# An antibody Fv at the surface of an HPt domain

The target is an HPt domain-containing protein from Bacteria candidate phyla.

Target sequence: MNDQALVLDMKDLLRNAGDDRELLDELADTFVEEVPGWIGRLRAAVSSGDTGETFSVAHSLNGAVAFFKAAAVQRAAAELEAMGLAARLDGAPERLDRLEAHLRELVEVLRAAPWRR

Starting Fv, with heavy (HC) and light (LC) chains each numbered sequentially: VH: EVQLQESGPSLVKPSQTLSLTCSVTGDSVTSNAWSWIRKFPGNKLEYMGYIFPRGRTLYHPSLKSRISITRDTSKNQYYLQLNSVTTEDTATYYCASFAGDVWGAGTTVTVSS VL: DIVLTQSPATLSVTPGDSVSLSCRASQSVNNNLHWYQQKSHESPRLLIKYASTLNSGIPSRFSGSGSGTDFTLSINSVETEDFGMYFCQQIDSQPSTFGGGTKLEIK

Predicted starting complex, target first:
């Protein structure tokens, strides 16, 4: 099991979608559409010290990504969620940079996903 | 604050269709994925299925032949229909958010003659 | 389907005791495991998400640990309001499944 590149288990995802490719496409498209908004809201919240909004957006993102089982995104979102909950944002800009990098990778994988043929 | 409330009959006869409503307040029914879960006598919990923001559904395989989850965006509600019920469908039925952080109070449905 | 086995089935304790509840999965669920509390006549309440992340509003005496197949919910210094049922749930593979529960009761 080598995680050098971002690799989703596509057979598992399709099975978890009940072998419904259109459902999987819809979930992927919906997620991809939401990413810019989540990042924008998180950056604004982190820069203004808004711990409640940091929590709220990270929580929503973490819930939305759960279906894809993208562990790196889940971990990065959970870290920001915990920081927002604890009302301590020390280091949050760096955590958000990592989250955004993982999200860019996931978006590229979802756009290129083999089931979309 | 997001709140969920189940409504529907408490008694359904075998072979009939169980129909339940979940009313959503504090969020749009199209802004989240929503689920139906049931708890049998003896404390066994079972996810029944989900409805996603654009209306597609995903059902538990054992229920797929007789379950339907739908919604009405103008009423901000989503629904469960379970066809051909038997006494084994007696349970407390919950609506909940996909993430599991918001649950309705639950409604107990007895399937009996 | 992934089977979650919770143990013990019943745990009798005195307020102030610290306890651990076990959940074992039939195959790896990575960190995709949640813990719920359900008191009599109430709906389930999400306590811990993703094995170890405390949900909003949950007291810090609750904590979760583990990954893969073996998971633990810990309650440090049980309080009277903590008595009730505890369930684990895996969200790694559909259909999502729950454990059979552990009843935490007063000794």

All structures and binding outcomes here are computational predictions, and none has been measured.

## CDR-L3 and CDR-H2

The first variant makes LC Q94H in the starting design, which serves as the template. The glutamine lies against target N16 and hydrogen-bonds to it through the binder's backbone. The calculation is essentially indifferent, and the template stays. Histidine keeps both interactions, suggesting that either side chain can cover N16.

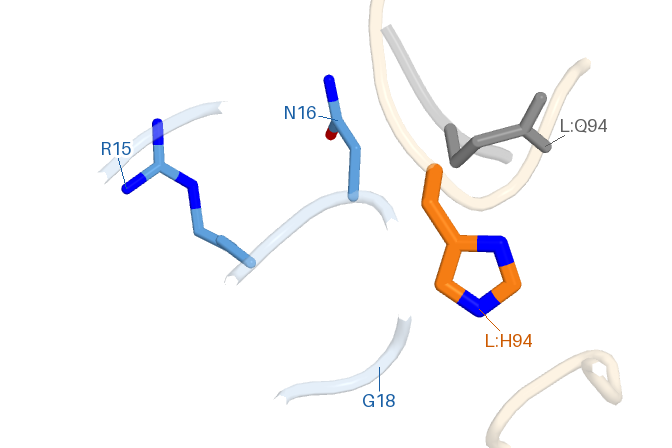
LC Q94H near target R15, N16 and G18, with the old side chain gray, the new one orange and target residues blue. In every panel, a dashed line is a polar contact in that particular model; some don't hold up in repeat predictions, and the text doesn't count them.

HC R54Y is paired with LC S93H. HC R54 rests on target E26, gives it a backbone hydrogen bond, hydrogen-bonds to T30 and forms a salt bridge with E33, while LC S93 only grazes target R15 and N16. The calculation strongly disfavors the pair and finds no reliable binding mode. Removing a positive charge from an acidic helix is a plausible cause, though the histidine may contribute.

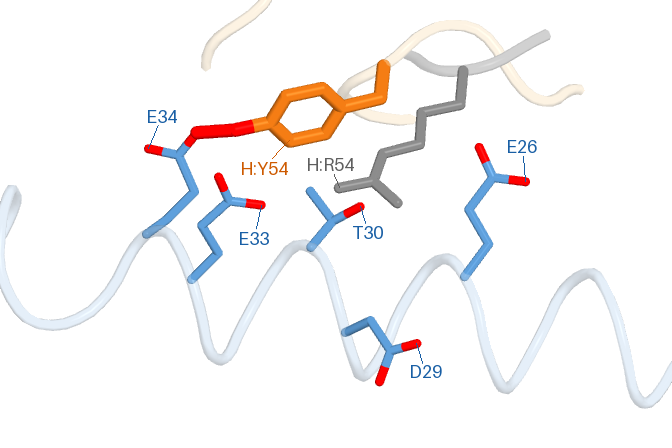
HC R54Y beside target E26, D29, T30, E33 and E34.

The next variant combines HC G55Y and F98P with LC Y50F and S93G. LC Y50 packs against target N62 and hydrogen-bonds to its backbone. The others make only glancing contact with the target: HC G55 with E26, HC F98 with G63 and A66, and LC S93 with R15 and N16. This combination is strongly disfavored, and its placement is uncertain. Exchanging glycines and introducing proline could reshape the loops, but no single mutation can be blamed.

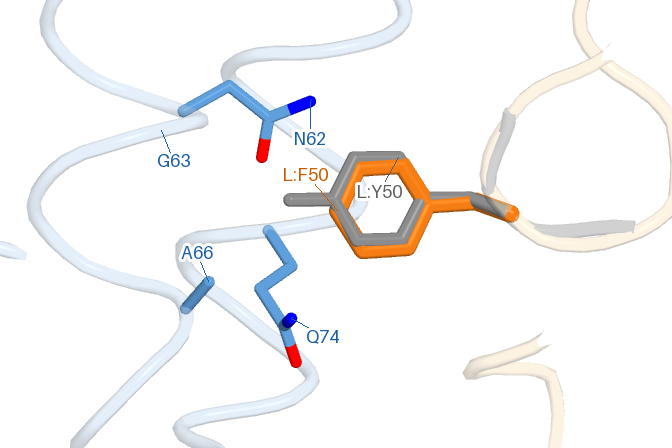
LC Y50F, laid onto the template's pose, near target N62, G63, A66 and Q74.

HC G55M and T57S alter CDR-H2 residues that just brush target E26 and L23, respectively. The variant is heavily disfavored, with no dependable model of the complex. Such faint contacts do not explain the loss. Both variants that replace HC G55 fare badly, so the loop may need glycine's backbone freedom.

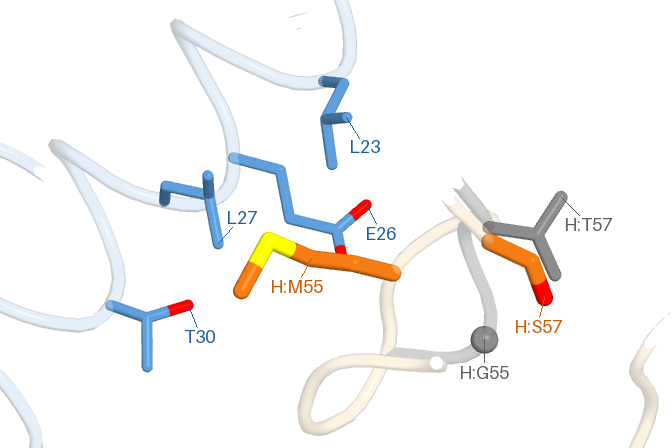
HC G55M and T57S, laid onto the template's pose, near target L23, E26, L27 and T30.

HC R54Y returns with LC Y50F, D92F and S93D. Besides the contacts already described for HC R54, LC Y50 and LC S93, this puts at stake those of LC D92: a salt bridge to target K69 and backbone hydrogen bonds to N16 and K69. Again the calculation strongly disfavors the result and cannot settle on an orientation. Aromatic rings replace salt-bridging residues on both chains, which may cost too much charge complementarity.

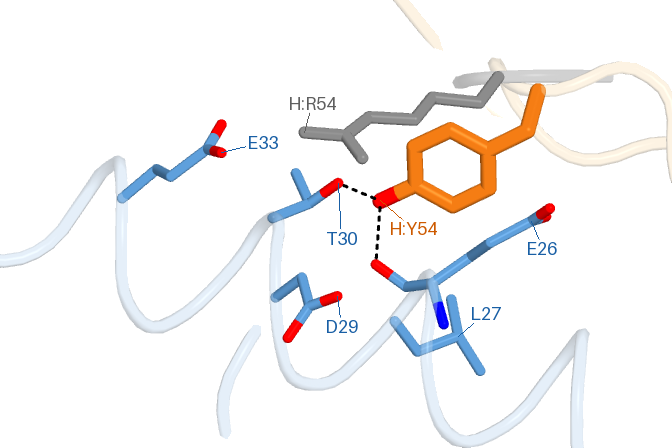
HC R54Y among target E26, L27, D29, T30 and E33.

## CDR-L2 at target N62

LC Y50F is now tested alone, removing the hydroxyl from the ring that packs on target N62 and hydrogen-bonds to its backbone. The calculation favors it, and it becomes the template. The hydrogen bond is gone, but phenylalanine packs on both N62 and A66, and LC K49 gains packing against target H59. A nonpolar ring probably suits the alanine's methyl group better. Two poor variants thus contained a mutation that is favorable by itself.

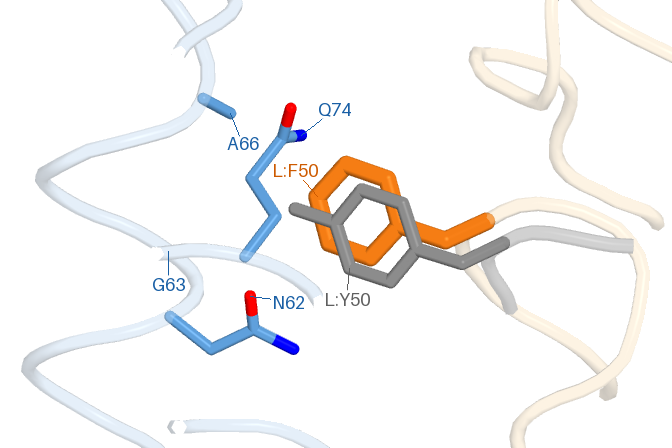
LC Y50F with target N62, G63, A66 and Q74.

## The acidic helix and target K69

HC R54H is combined with LC D92T. In this template HC R54 still contacts target E26 and forms salt bridges with D29 and E33, while LC D92 engages target N16 and K69 as before. The pair is strongly disfavored, and no trustworthy complex emerges. Threonine is neutral and histidine largely so, making lost electrostatic attraction a reasonable suspect.

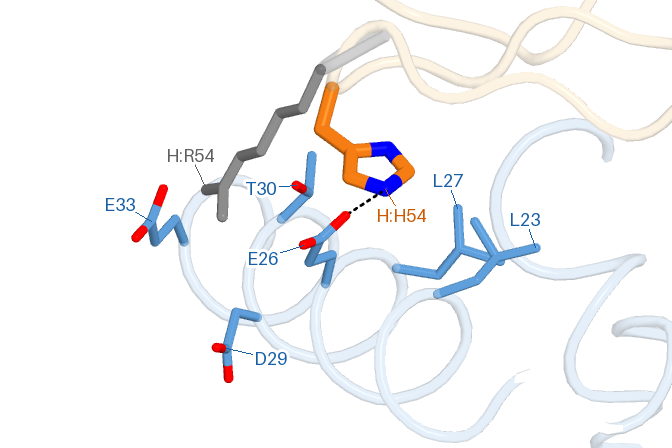
HC R54H near target L23, E26, L27, D29, T30 and E33.

HC F52P and L58I change a hydrophobic patch, where HC F52 lies on target L23 and L27, and HC L58 on A17 and L23. The calculation disfavors them by a wide margin and leaves the docking unresolved. Proline lacks the ring's broad surface and constrains the backbone, while isoleucine branches closer to the backbone than leucine. Either could spoil the fit around L23.

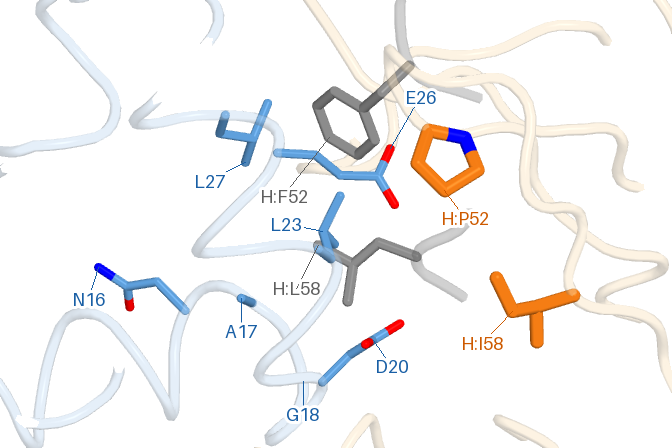
HC F52P and L58I facing target N16, A17, G18, D20, L23, E26 and L27.

HC R54K shortens the basic side chain that meets target E26, D29 and E33. It comes with LC L54R, at a residue that scarcely reaches target L85. This variant is disfavored, though less severely. The lysine retains the packing and backbone hydrogen bond at E26 but forms no salt bridge, and the new LC arginine finds no stable partner on the target. Either mutation could account for the decline.

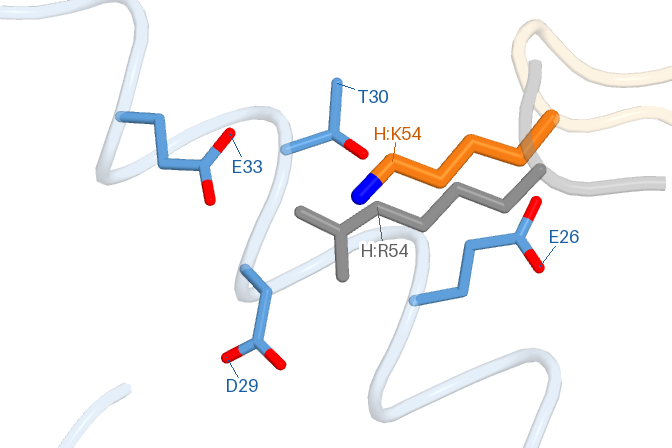
HC R54K beside target E26, D29, T30 and E33.

LC D92N alone neutralizes the aspartate that pairs with target K69 and makes backbone hydrogen bonds to N16 and K69. The calculation disfavors it. Only the backbone bond to K69 survives, so the cost in this template probably reflects losing both the salt bridge and the link to N16.

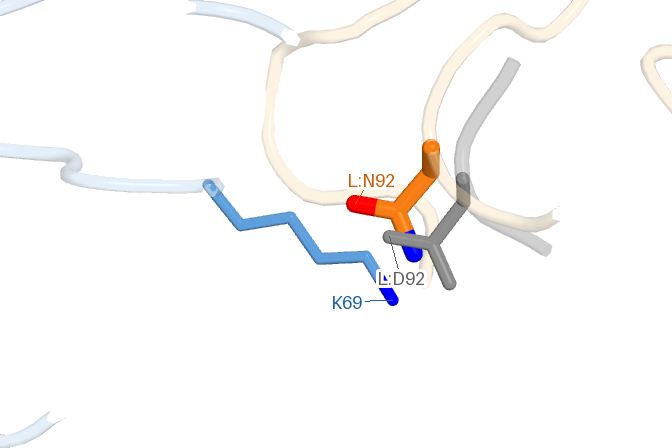
LC D92N next to target K69.

HC F52H replaces the ring covering target L23 and L27, and HC D101L replaces an aspartate that, in this template, is only marginally in contact with target H59. Together they are strongly disfavored, with no convincing bound arrangement. A smaller, polar ring is probably a poor partner for leucines, although the CDR-H3 mutation may also matter.

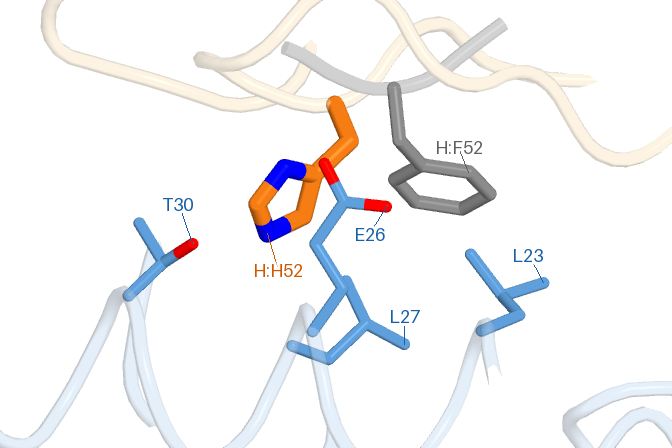
HC F52H opposite target L23, E26, L27 and T30.

## CDR-H2 and the light-chain loops

HC R54K, again replacing the arginine at target E26, D29 and E33, is now paired with LC T53Q, whose threonine lightly touches target A78 and E81. The variant is favored by the calculation, and both mutations enter the template. The glutamine hydrogen-bonds to target N62 and LC F50 gains packing on target Q74, while LC K49 loses its packing on target H59. The lysine keeps only its packing on E26. Glutamine's longer reach is an attractive explanation, but neither mutation is tested alone.

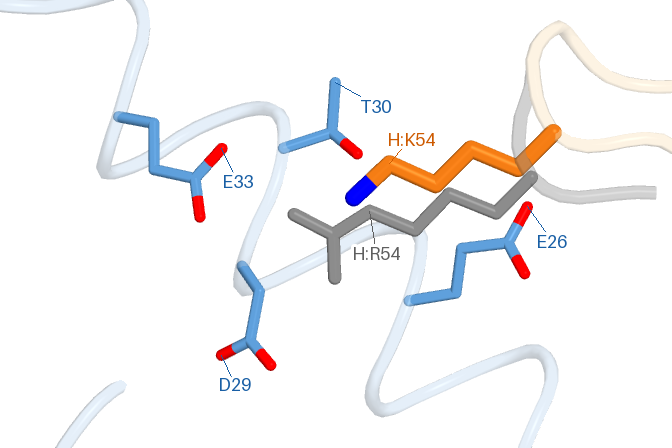
HC R54K with target E26, D29, T30 and E33.

HC R56Y accompanies LC N32D. HC R56 forms salt bridges with target D20 and E22 and lies along E22, L23 and E26, whereas LC N32 skims target K69 and Q74. The calculation strongly disfavors this variant and cannot place it with confidence. Tyrosine offers packing surface but no positive charge, a likely handicap among these carboxylates.

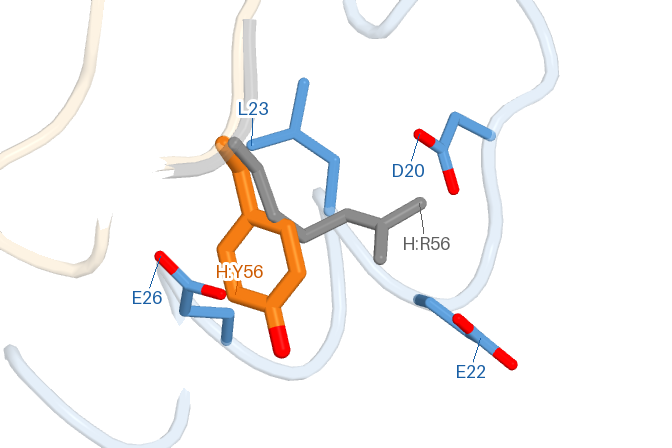
HC R56Y, laid onto the template's pose, near target D20, E22, L23 and E26.

HC D101H changes a residue that now hydrogen-bonds to target H59, and LC D92E lengthens the acid that engages target N16 and K69. The pair is disfavored. Histidine makes no lasting target contact. Glutamate preserves the salt bridge and backbone bonds but comes close to target D12, another negative charge. That repulsion or the lost H59 bond may outweigh the packing regained by LC K49 on H59 and LC F50 on N62.

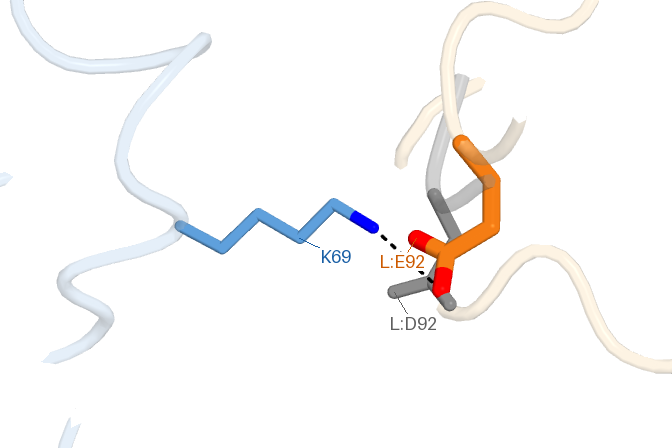
LC D92E next to target K69.

HC F52W enlarges the ring on target L23 and L27, while HC R56V shortens the side chain spanning target D20, E22, L23 and E26. The variant is heavily disfavored, and its binding geometry is undetermined. Valine cannot form salt bridges and tryptophan may crowd the leucines, but their effects cannot be separated.

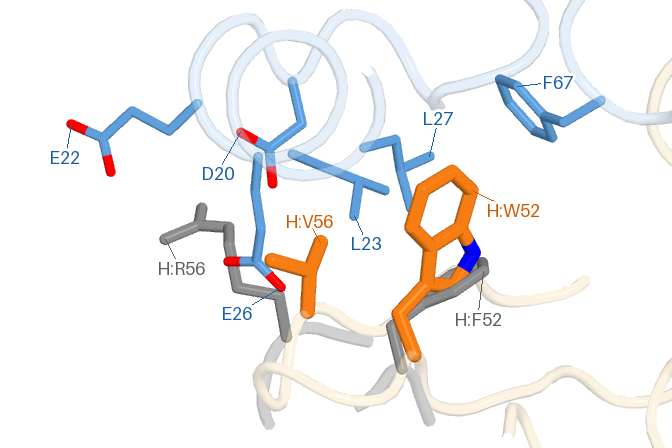
HC R56V and F52W, laid onto the template's pose, near target D20, E22, L23, E26, L27 and F67.

HC R56Y, at the same acidic cluster, is next joined by LC K49R. This framework lysine hydrogen-bonds to target H59 and forms a salt bridge with E81. The calculation strongly disfavors the combination and yields no credible complex. Since the LC mutation conserves charge, suspicion falls mainly on HC R56Y, although arginine's bulk could also interfere.

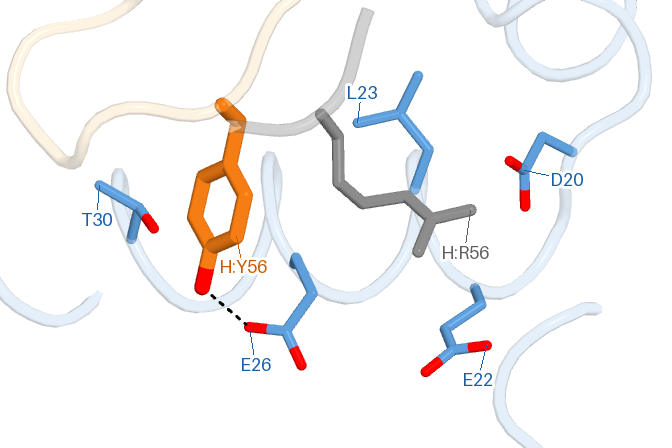
HC R56Y among target D20, E22, L23, E26 and T30.

HC R56F and LC F50R exchange side-chain types between the arginine at target D20 and E22 and the ring that packs on target A66 and Q74. This too is strongly disfavored, without a well-defined pose. Both sites appear mismatched, with a nonpolar ring among acids and a charge against alanine.

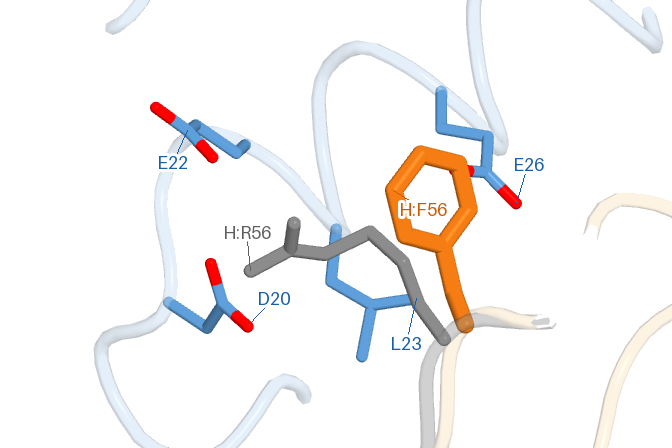
HC R56F, laid onto the template's pose, near target D20, E22, L23 and E26.

Another variant brings together HC A99S and LC L54Q, D92N and Q94H. HC A99 and LC L54 have no persistent target contact, LC D92 engages target N16 and K69, and LC Q94 lies against N16. The calculation favors the set, which becomes the template. The serine and the new glutamine make no steady contact either, and histidine preserves the interactions with N16. This time asparagine keeps both backbone bonds and replaces the salt bridge with a hydrogen bond to K69.

The contacts do not readily explain the gain. Tested singly in earlier templates, LC D92N is disfavored and LC Q94H neutral, so the benefit may arise from the other mutations or from the combination.

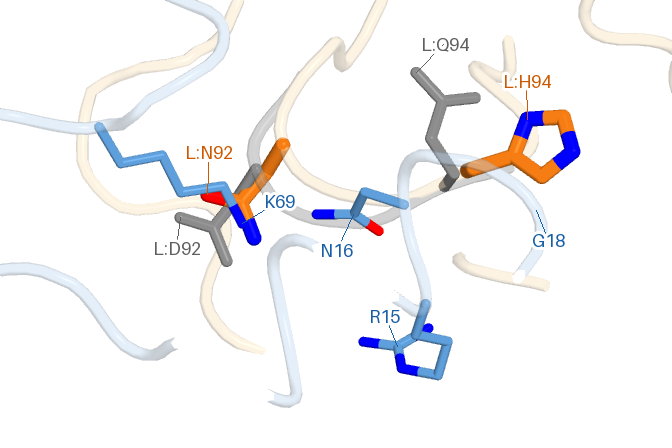
LC D92N and Q94H near target R15, N16, G18 and K69.

## The interface as a whole

The best design carries HC R54K and A99S with LC Y50F, T53Q, L54Q, D92N and Q94H. It is strongly favored over the starting design, and its interface is predicted with confidence.

Final sequence: VH: EVQLQESGPSLVKPSQTLSLTCSVTGDSVTSNAWSWIRKFPGNKLEYMGYIFPKGRTLYHPSLKSRISITRDTSKNQYYLQLNSVTTEDTATYYCASFSGDVWGAGTTVTVSS VL: DIVLTQSPATLSVTPGDSVSLSCRASQSVNNNLHWYQQKSHESPRLLIKFASQQNSGIPSRFSGSGSGTDFTLSINSVETEDFGMYFCQQINSHPSTFGGGTKLEIK

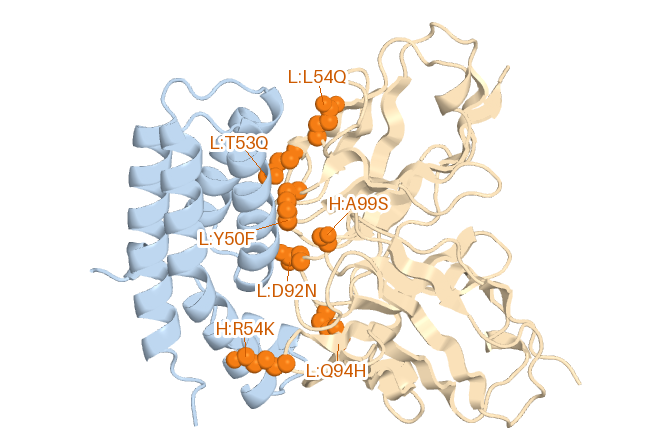
The whole final complex, with the target pale blue, the binder pale orange and side chains that differ from the start as orange spheres.

The predictions favor a CDR-H2 that combines hydrophobic packing with positive charge. HC F52 and L58 cover target A17, L23 and L27. HC R56 pairs with target E22, and HC 54 accepts arginine or lysine, with the lysine reaching target E33 in the final model.

Across the rest of the site, the favored arrangement places a nonpolar ring at LC 50 against target A66 and Q74, and an amide at LC 53 bonding to N62. HC D101 and LC K49 supply polar partners for target H59, LC K49 also pairs with E81, and LC S56 rests on F55. CDR-L3 holds target N16 and K69 largely through its backbone, with aspartate or, depending on context, asparagine at LC 92, and glutamine or histidine at LC 94.

The predictions argue against uncharged residues at HC 54 or 56, replacing HC F52 or G55, and extending an acid from LC 92 toward target D12. Each of these warnings comes from variants with several mutations, so each is less certain than the isolated preference for phenylalanine over tyrosine at LC 50.